Reading swaps in a minibinder against shikimate kinase

The target, a shikimate kinase from a Halobacteriovoraceae bacterium: MNYFLCGFSGAGKSQYLKELRESEQYKNYLFFDLDDYIFSKLHGYSGLGEAIEDKGWEWFRSTEQDCLMELFDKENVWVALGGGTLNNELIKKLKNMNSVKGFWLNTDFETCWGRIEGDSNRPLVKKGKQALRELYLEREPLYKNFEKIFP

The starting design, a 64-residue minibinder: MSRAERRRERVFQRIADRFGDSSDPDFLRLAARALRAAGDDVDFDAVTDDDVRELGRAFAELAR

In silico complex, binder last:
Amino acid sequence: MNYFLCGFSGAGKSQYLKELRESEQYKNYLFFDLDDYIFSKLHGYSGLGEAIEDKGWEWFRSTEQDCLMELFDKENVWVALGGGTLNNELIKKLKNMNSVKGFWLNTDFETCWGRIEGDSNRPLVKKGKQALRELYLEREPLYKNFEKIFP
Amino acid sequence: MSRAERRRERVFQRIADRFGDSSDPDFLRLAARALRAAGDDVDFDAVTDDDVRELGRAFAELAR
């Protein structure tokens, strides 16, 4: 069985997977952060932001889906998705895969924002709180397609 | 459109052009809304190419 964790940026998906990796239940599982997996296949970039700047968003979203399907061709994996990985087409595909089950890490917006702000000394990021809240509300219906879990 | 609004729109277009031609609507909406919220606190005439790159990477990180 393969699993994925969805949720907004700053929801704590990486920390949640770290805790699962330490559990007896999933000790024989492999654990991936999808962004880290994508970046691991690249050369000559300091991060995904630089790669998106060079290669474009169409490349990123296409590569994101290809990498996710590649990981789900394995057995016994947990994958943390990016905050924007899901769309309606992908959700339909994932729901038709009997070997894959998804979970939604239901962290509220204020907690997500606190983590995003705390990781940043960027004044423009702080002024974008309302824009991020709007993005959170736009994405939440996509996450609701999967079983809710609490942080 | 006011002079300040035109300057802000120019910065938005530089970010959008640099990160591709708008294939991700979440990135574009986030960037546009964040720049609008920054309003008078930012001297948009003083924005360099390095600033555009840095802002675009920050918005891309948040939109990913």

The site has two helical flanks. One carries the target's I52, E53, W57 and R61, and the other its L124, L132, L135, E138 and R139. Nearby lie the target's D35 and loop residues G84 and R122. The binder meets this surface with three helices and their adjoining loops.

Every structure and outcome here comes from computation, with nothing measured in a laboratory. Each mutant is built on and compared with the working design, the best so far. Swaps always name binder residues.

1. Good or bad for binding: R18D+S23L+R33K+L55K? The binder's R18 forms a salt bridge with target E53, and S23 grazes target W57. R33 pairs with target E134 and E138, while L55 rests against target L124. Very bad, in the prediction, which finds no reliable placement for the mutant. An acid facing E53 and a charge beside greasy L124 are plausible causes, though neither is tested alone.

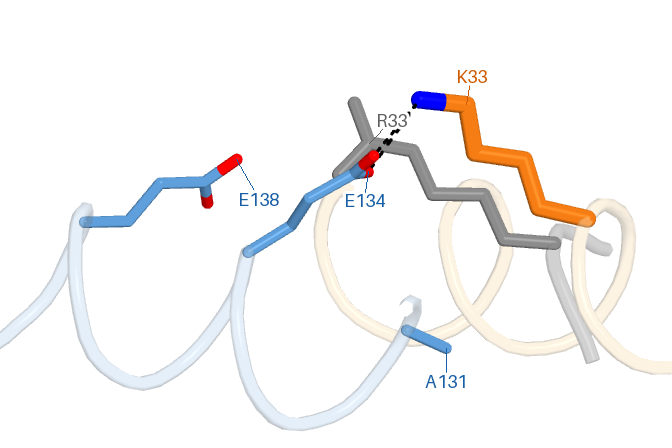
R33K near target A131, E134 and E138, with the old side chain gray, the new one orange and target residues blue. Here and below, any dashes link polar atoms that lie close in one sampled model; the text counts only contacts that most of the models share.

2. Would you be able to tell me whether F27M damages the interface? F27, in the binder's second helix, lies against target W57. Yes, predicted binding suffers badly, and the complex becomes uncertain. Methionine is also hydrophobic, so the loss suggests that a flat, rigid ring matters beside the tryptophan.

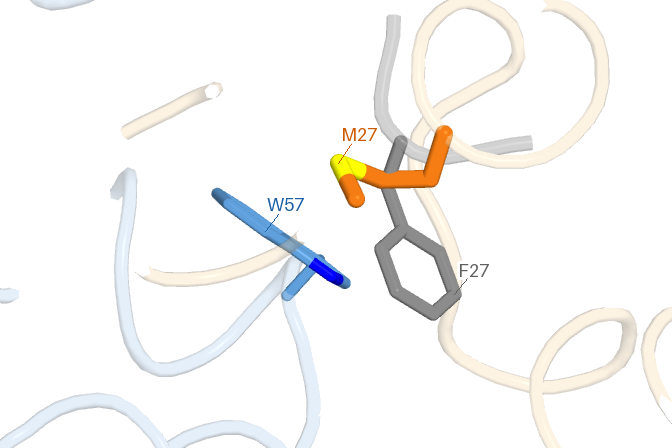
F27M beside target W57.

3. Does S23Y+D26W+R53K+A63E cost us anything in binding? The binder's S23 skims target W57, and its D26 and R53 pair with target R139 and E53, respectively. A63 touches W57 while its backbone hydrogen-bonds to target R61 and R139. Yes, the predicted cost is large, with no dependable binding arrangement left. Tryptophan cannot keep the salt bridge and glutamate may crowd the alanine's niche, but the blame cannot be divided.

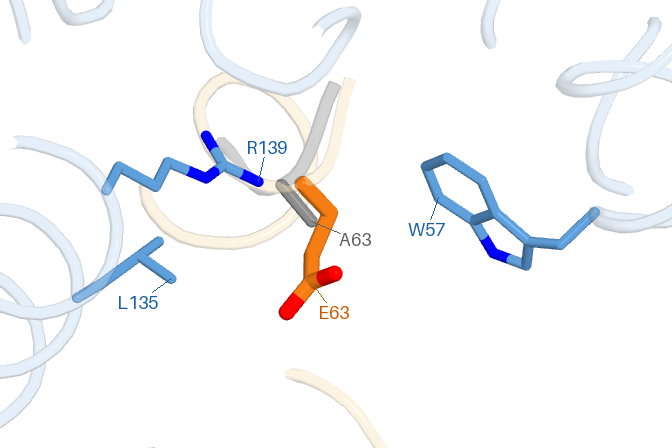
A63E with target W57, L135 and R139.

4. Would F19D+D26E+A34G+R53I make the binder better? F19 covers target I52 and E53, and A34 brushes target L124, G128 and A131. The binder's D26 and R53 hold their salt bridges to target R139 and E53. Probably not; it looks far worse, and its position on the target is unresolved. Together the swaps remove a ring, add an acid near E53 and take away one of that glutamate's positive partners, any of which could hurt.

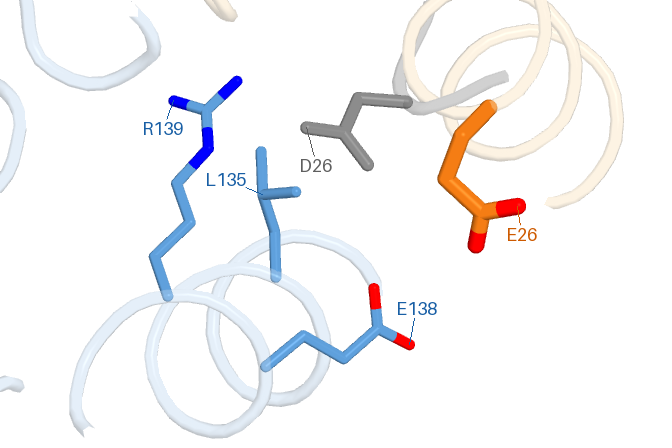
D26E, overlaid on the working design's pose, near target L135, E138 and R139.

5. Is R18K+F27I+R53H+A60D an improvement over the working design? The binder's R18 and R53 both pair with target E53, while its F27 and A60 contact target W57. No, it is a long step backward in the model, which cannot place it convincingly. Losing the F27 ring may be enough, as mutant 2 suggests, and an aspartate against tryptophan could add to the damage.

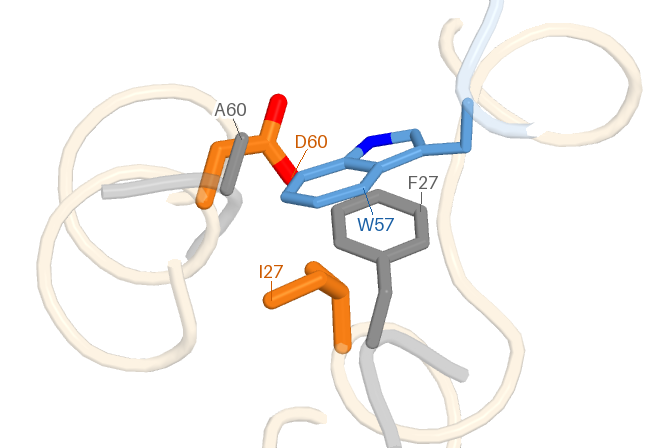
F27I and A60D around target W57.

6. Good or bad for binding: F19Y+R29K+L30R+L35Y? F19 sits against target I52 and E53, and R29 pairs with target E138. L30 meets target A131 and L132, and L35 just reaches target L124. Predicted to be very bad, with no trustworthy complex. Arginine in the nonpolar spot held by L30 is a reasonable suspect, although the other swaps may contribute.

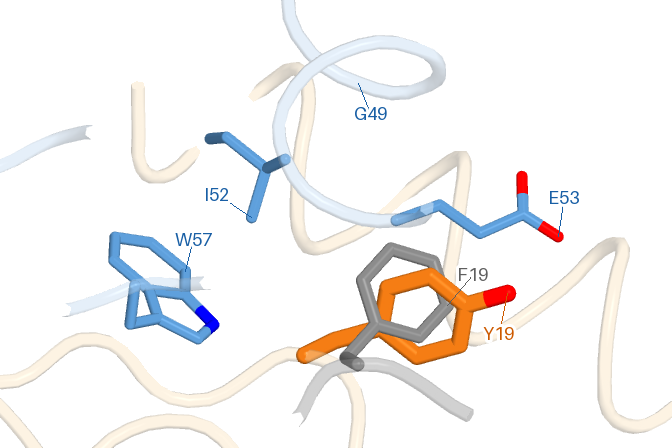
F19Y, superimposed on the working design's pose, with target G49, I52, E53 and W57.

7. Would you be able to tell me whether L30P harms the interface? L30 extends from the binder's second helix to target A131 and L132. Yes, binding likely suffers greatly, as no clear docking is predicted. Proline lacks both leucine's reach and the backbone NH a helix needs, so the damage could be to the contact, the fold or both.

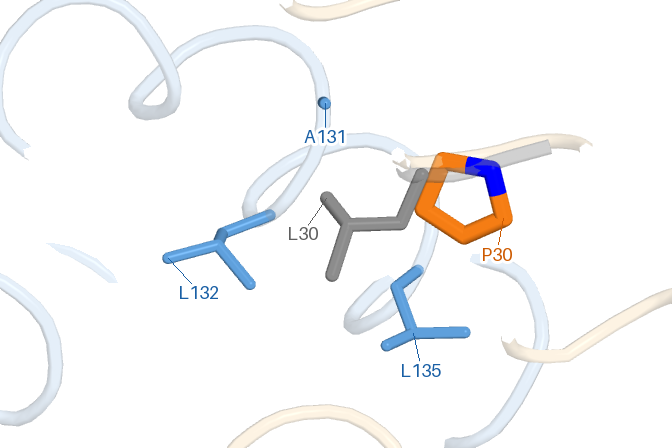
L30P facing target A131, L132 and L135.

8. Does R64Q cost us anything in binding? The binder's last residue, R64, forms a salt bridge with target D35, lies along target L48, I52 and F60, and makes a backbone hydrogen bond with target G84. Yes, a great deal of predicted binding is lost, and the placement becomes unreliable. Glutamine is shorter and neutral, so arginine's reach and charge probably anchor this end.

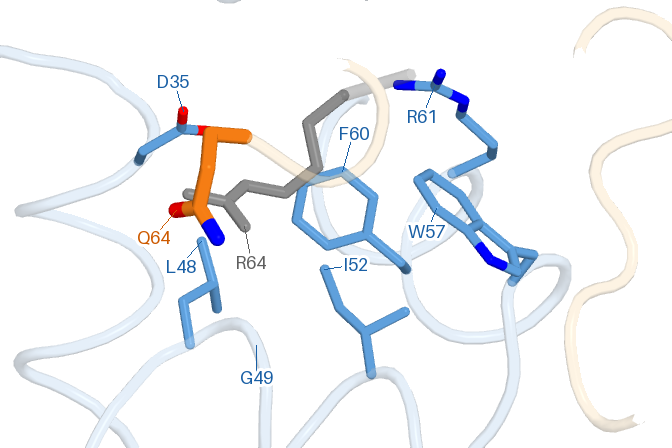
R64Q among target D35, L48, I52, W57 and F60.

9. Would L55Y make the binder better? L55, in the third helix, rests on target L124. Probably, yes; predicted binding improves, and this becomes the working design. Tyrosine keeps the L124 contact and may cover it more broadly. Elsewhere, the binder's E61 gains a hydrogen bond to the backbone of target G49, and its A60 takes over target I52 from R64, hinting that the helix resettles. The gain comes despite binder D21 nearing the like-charged target E58.

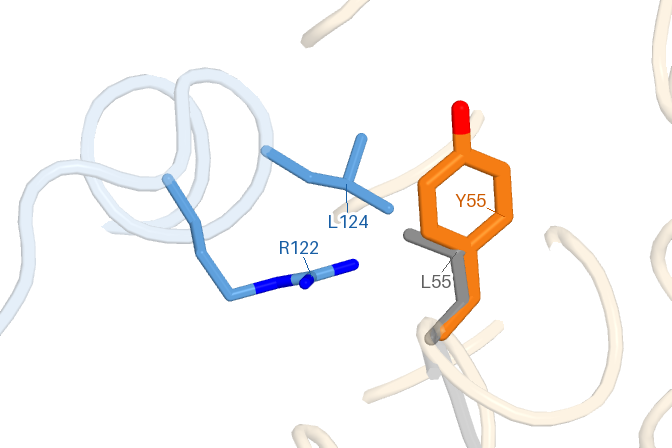
L55Y beside target R122 and L124.

10. Is R18K+R33L+E54Q+L62Y an improvement over the working design? The binder's R18, R33 and E54 form salt bridges with target E53, E134/E138 and R122, respectively, and L62 nestles against target V125 and L132. No, it is predicted to be far worse and finds no definite position. Tyrosine may be too bulky at 62, and two charged partners disappear as well, so the cause stays open.

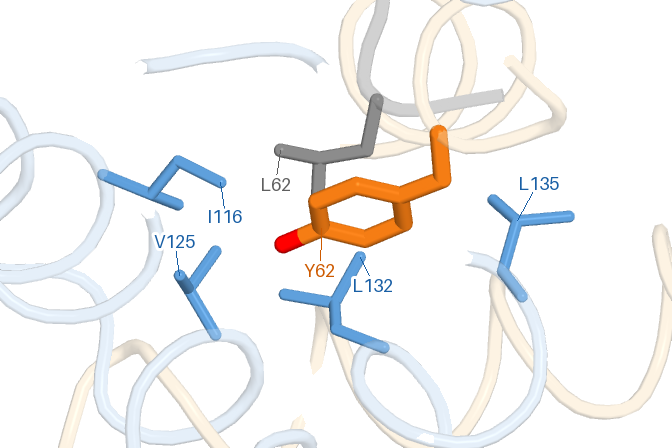
L62Y, overlaid on the working design's pose, with target I116, V125, L132 and L135.

11. Good or bad for binding: F19D+G20T+L30A+A38G? F19 contacts target I52 and E53, and L30 contacts target A131 and L132. G20 has no consistent partner, and A38 grazes target L124 and K127. Very bad, by the prediction, which yields no credible complex. Stripping hydrophobic bulk from both flanks is a likely explanation, though the glycine changes could also disturb the fold.

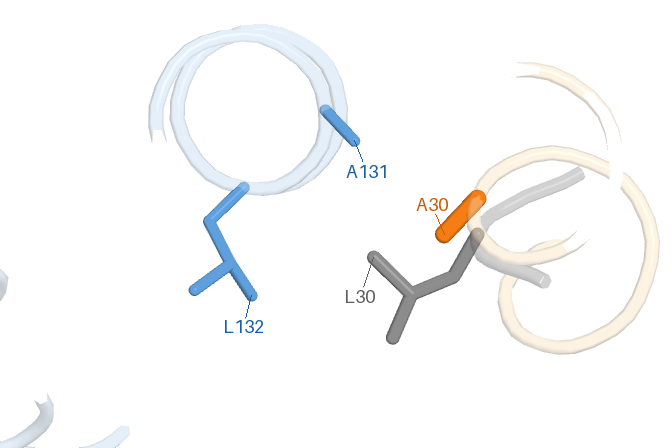
L30A, set onto the working design's pose, near target A131 and L132.

12. Would you be able to tell me whether R3E+R18L+D26E+A34V damages the interface? R3 makes no lasting contact, and R18 pairs with target E53. D26 touches target L135 and pairs with R139 near the like-charged E138, while A34 skims target L124, G128 and A131. No, it likely benefits binding, and all four swaps carry forward. V34 sits more firmly on L124 and G128, E26 keeps the aspartate's contacts, and L18 only brushes E53. Binder D21 leaves target E58, and binder L35 slips off L124. The fuller fit of valine may help, but no swap can be credited alone. The R18 salt bridge appears dispensable, and D26E is unlikely to explain mutant 4.

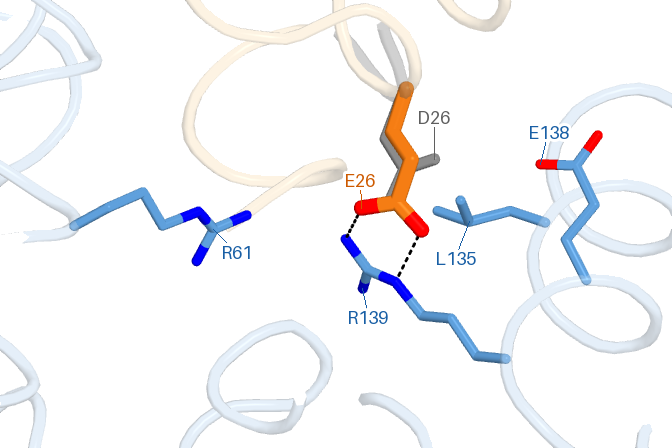
D26E with target R61, L135, E138 and R139.

13. Does E61D cost us anything in binding? The binder's E61 touches target G49 and hydrogen-bonds to its backbone. No cost; predicted binding holds about level, and the working design stays. Aspartate keeps the hydrogen bond and adds a salt bridge with target R122, while binder R64 gains contact with target I52 and fits less closely against target D35. These shifts may cancel out.

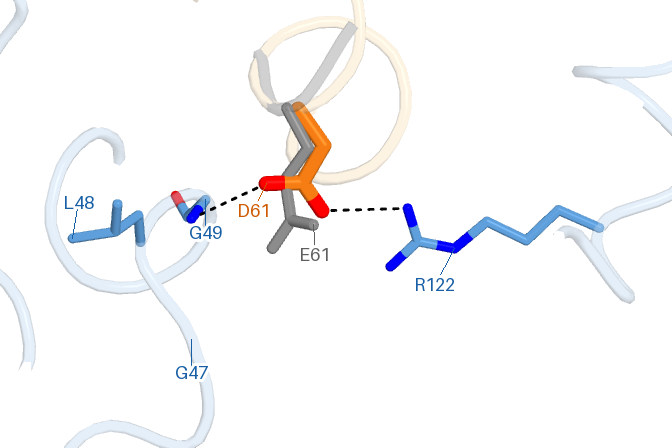
E61D near target G47, L48, G49 and R122.

14. Would R33D make the binder better? R33 lies against target A131 and E134 and pairs with target E138. Probably not; predicted binding looks unchanged, and the swap is not kept. Aspartate loses those contacts and sits near the like-charged E134, while binder A37 picks up target K127. The contacts hardly explain such tolerance; perhaps water screens the charges here.

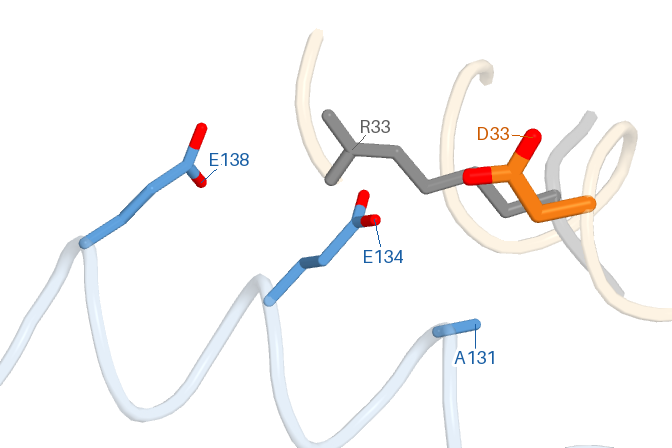
R33D facing target A131, E134 and E138.

15. Is F12V+D21A+F59I+E61D an improvement over the working design? F12 and D21 have no regular target partners, F59 leans on target L124, and the binder's E61 bonds to the backbone of target G49. Yes, a predicted improvement, and it becomes the working design. D61 trades that bond for a salt bridge with target R122, I59 only grazes L124, and V12 still has no partner. A21 now touches target W57, which also gains hydrogen bonds from binder D24 and the F19 backbone. D24 gives up its salt bridge to target R61, L30 shifts from target L132 to L135, and E26 moves clear of target E138. Since E61D alone was neutral, the closer fit around W57 is an attractive explanation, though unproven.

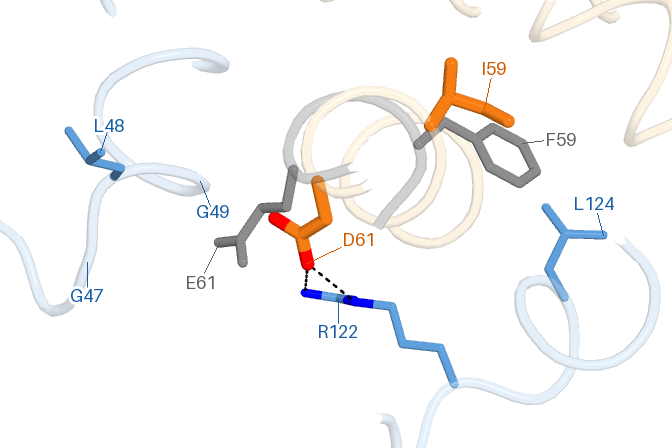
E61D and F59I with target G49, R122 and L124.

16. Good or bad for binding: E26L+L62R+A63Y+R64V? E26 pairs with target R139, L62 contacts target V125 and L132, and A63 tucks against target W57. R64 reaches target D35 past several hydrophobic side chains. Very bad, according to the model, which loses any clear bound arrangement. Removing R64 may suffice, as in mutant 8, and a charge at 62 and bulk at 63 probably suit their surroundings poorly.

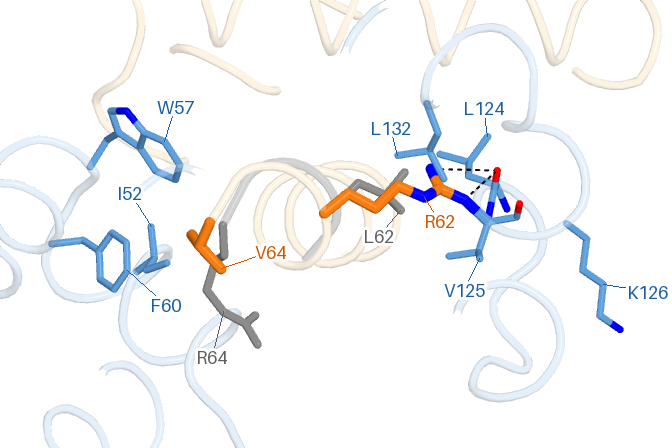
R64V and L62R among target I52, W57, F60, V125 and L132.

17. Would you be able to tell me whether Y55F damages the interface? The binder's Y55 lies against target L124. No, binding likely holds, and with nothing gained the tyrosine stays. Phenylalanine makes the same contact, suggesting that the benefit in mutant 9 comes from the ring and owes little to the hydroxyl.

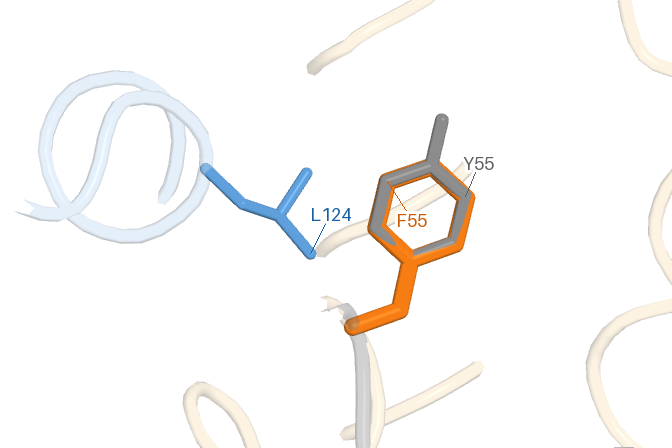
Y55F against target L124.

The best design overall is mutant 15, which carries R3E+F12V+R18L+D21A+D26E+A34V+L55Y+F59I+E61D. It is predicted to bind far better than the start, with a confidently modelled interface.

Its sequence: MSEAERRRERVVQRIADLFGASSDPEFLRLAARVLRAAGDDVDFDAVTDDDVREYGRAIADLAR

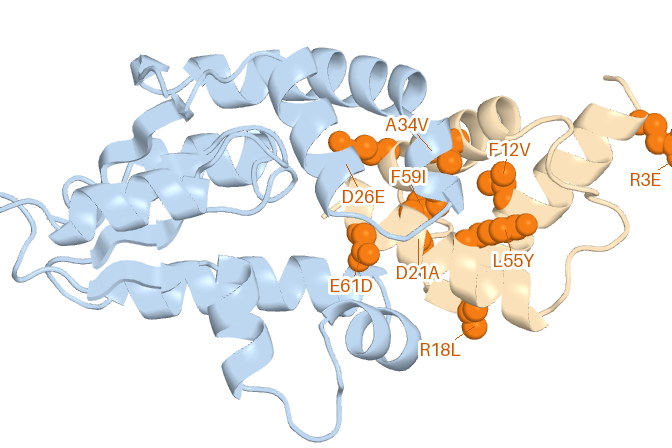
The whole final complex, with the target pale blue, the binder pale orange and side chains that differ from the start as orange spheres.

For this target, the predictions most clearly favor phenylalanine at binder position 27 against target W57, arginine at 64 reaching target D35, and an aromatic ring at 55 on target L124. Less directly, they favor hydrophobic side chains at binder positions 19, 30, 34 and 62, and small ones at 21, 60 and 63 around W57. The best design also places acids at 26 and 61 opposite target R139 and R122, and arginines at 53 and 57 opposite target E53. Its salt bridges are not all equally valuable: binder positions 18 and 33 can give theirs up without an overall predicted loss.

The predictions argue against removing the F27 ring, neutralizing or shortening R64, and putting proline in the second helix at 30. Charges at the binder's nonpolar contacts and extra bulk at 62 or 63 also look unpromising, although that evidence comes only from mutants with several swaps.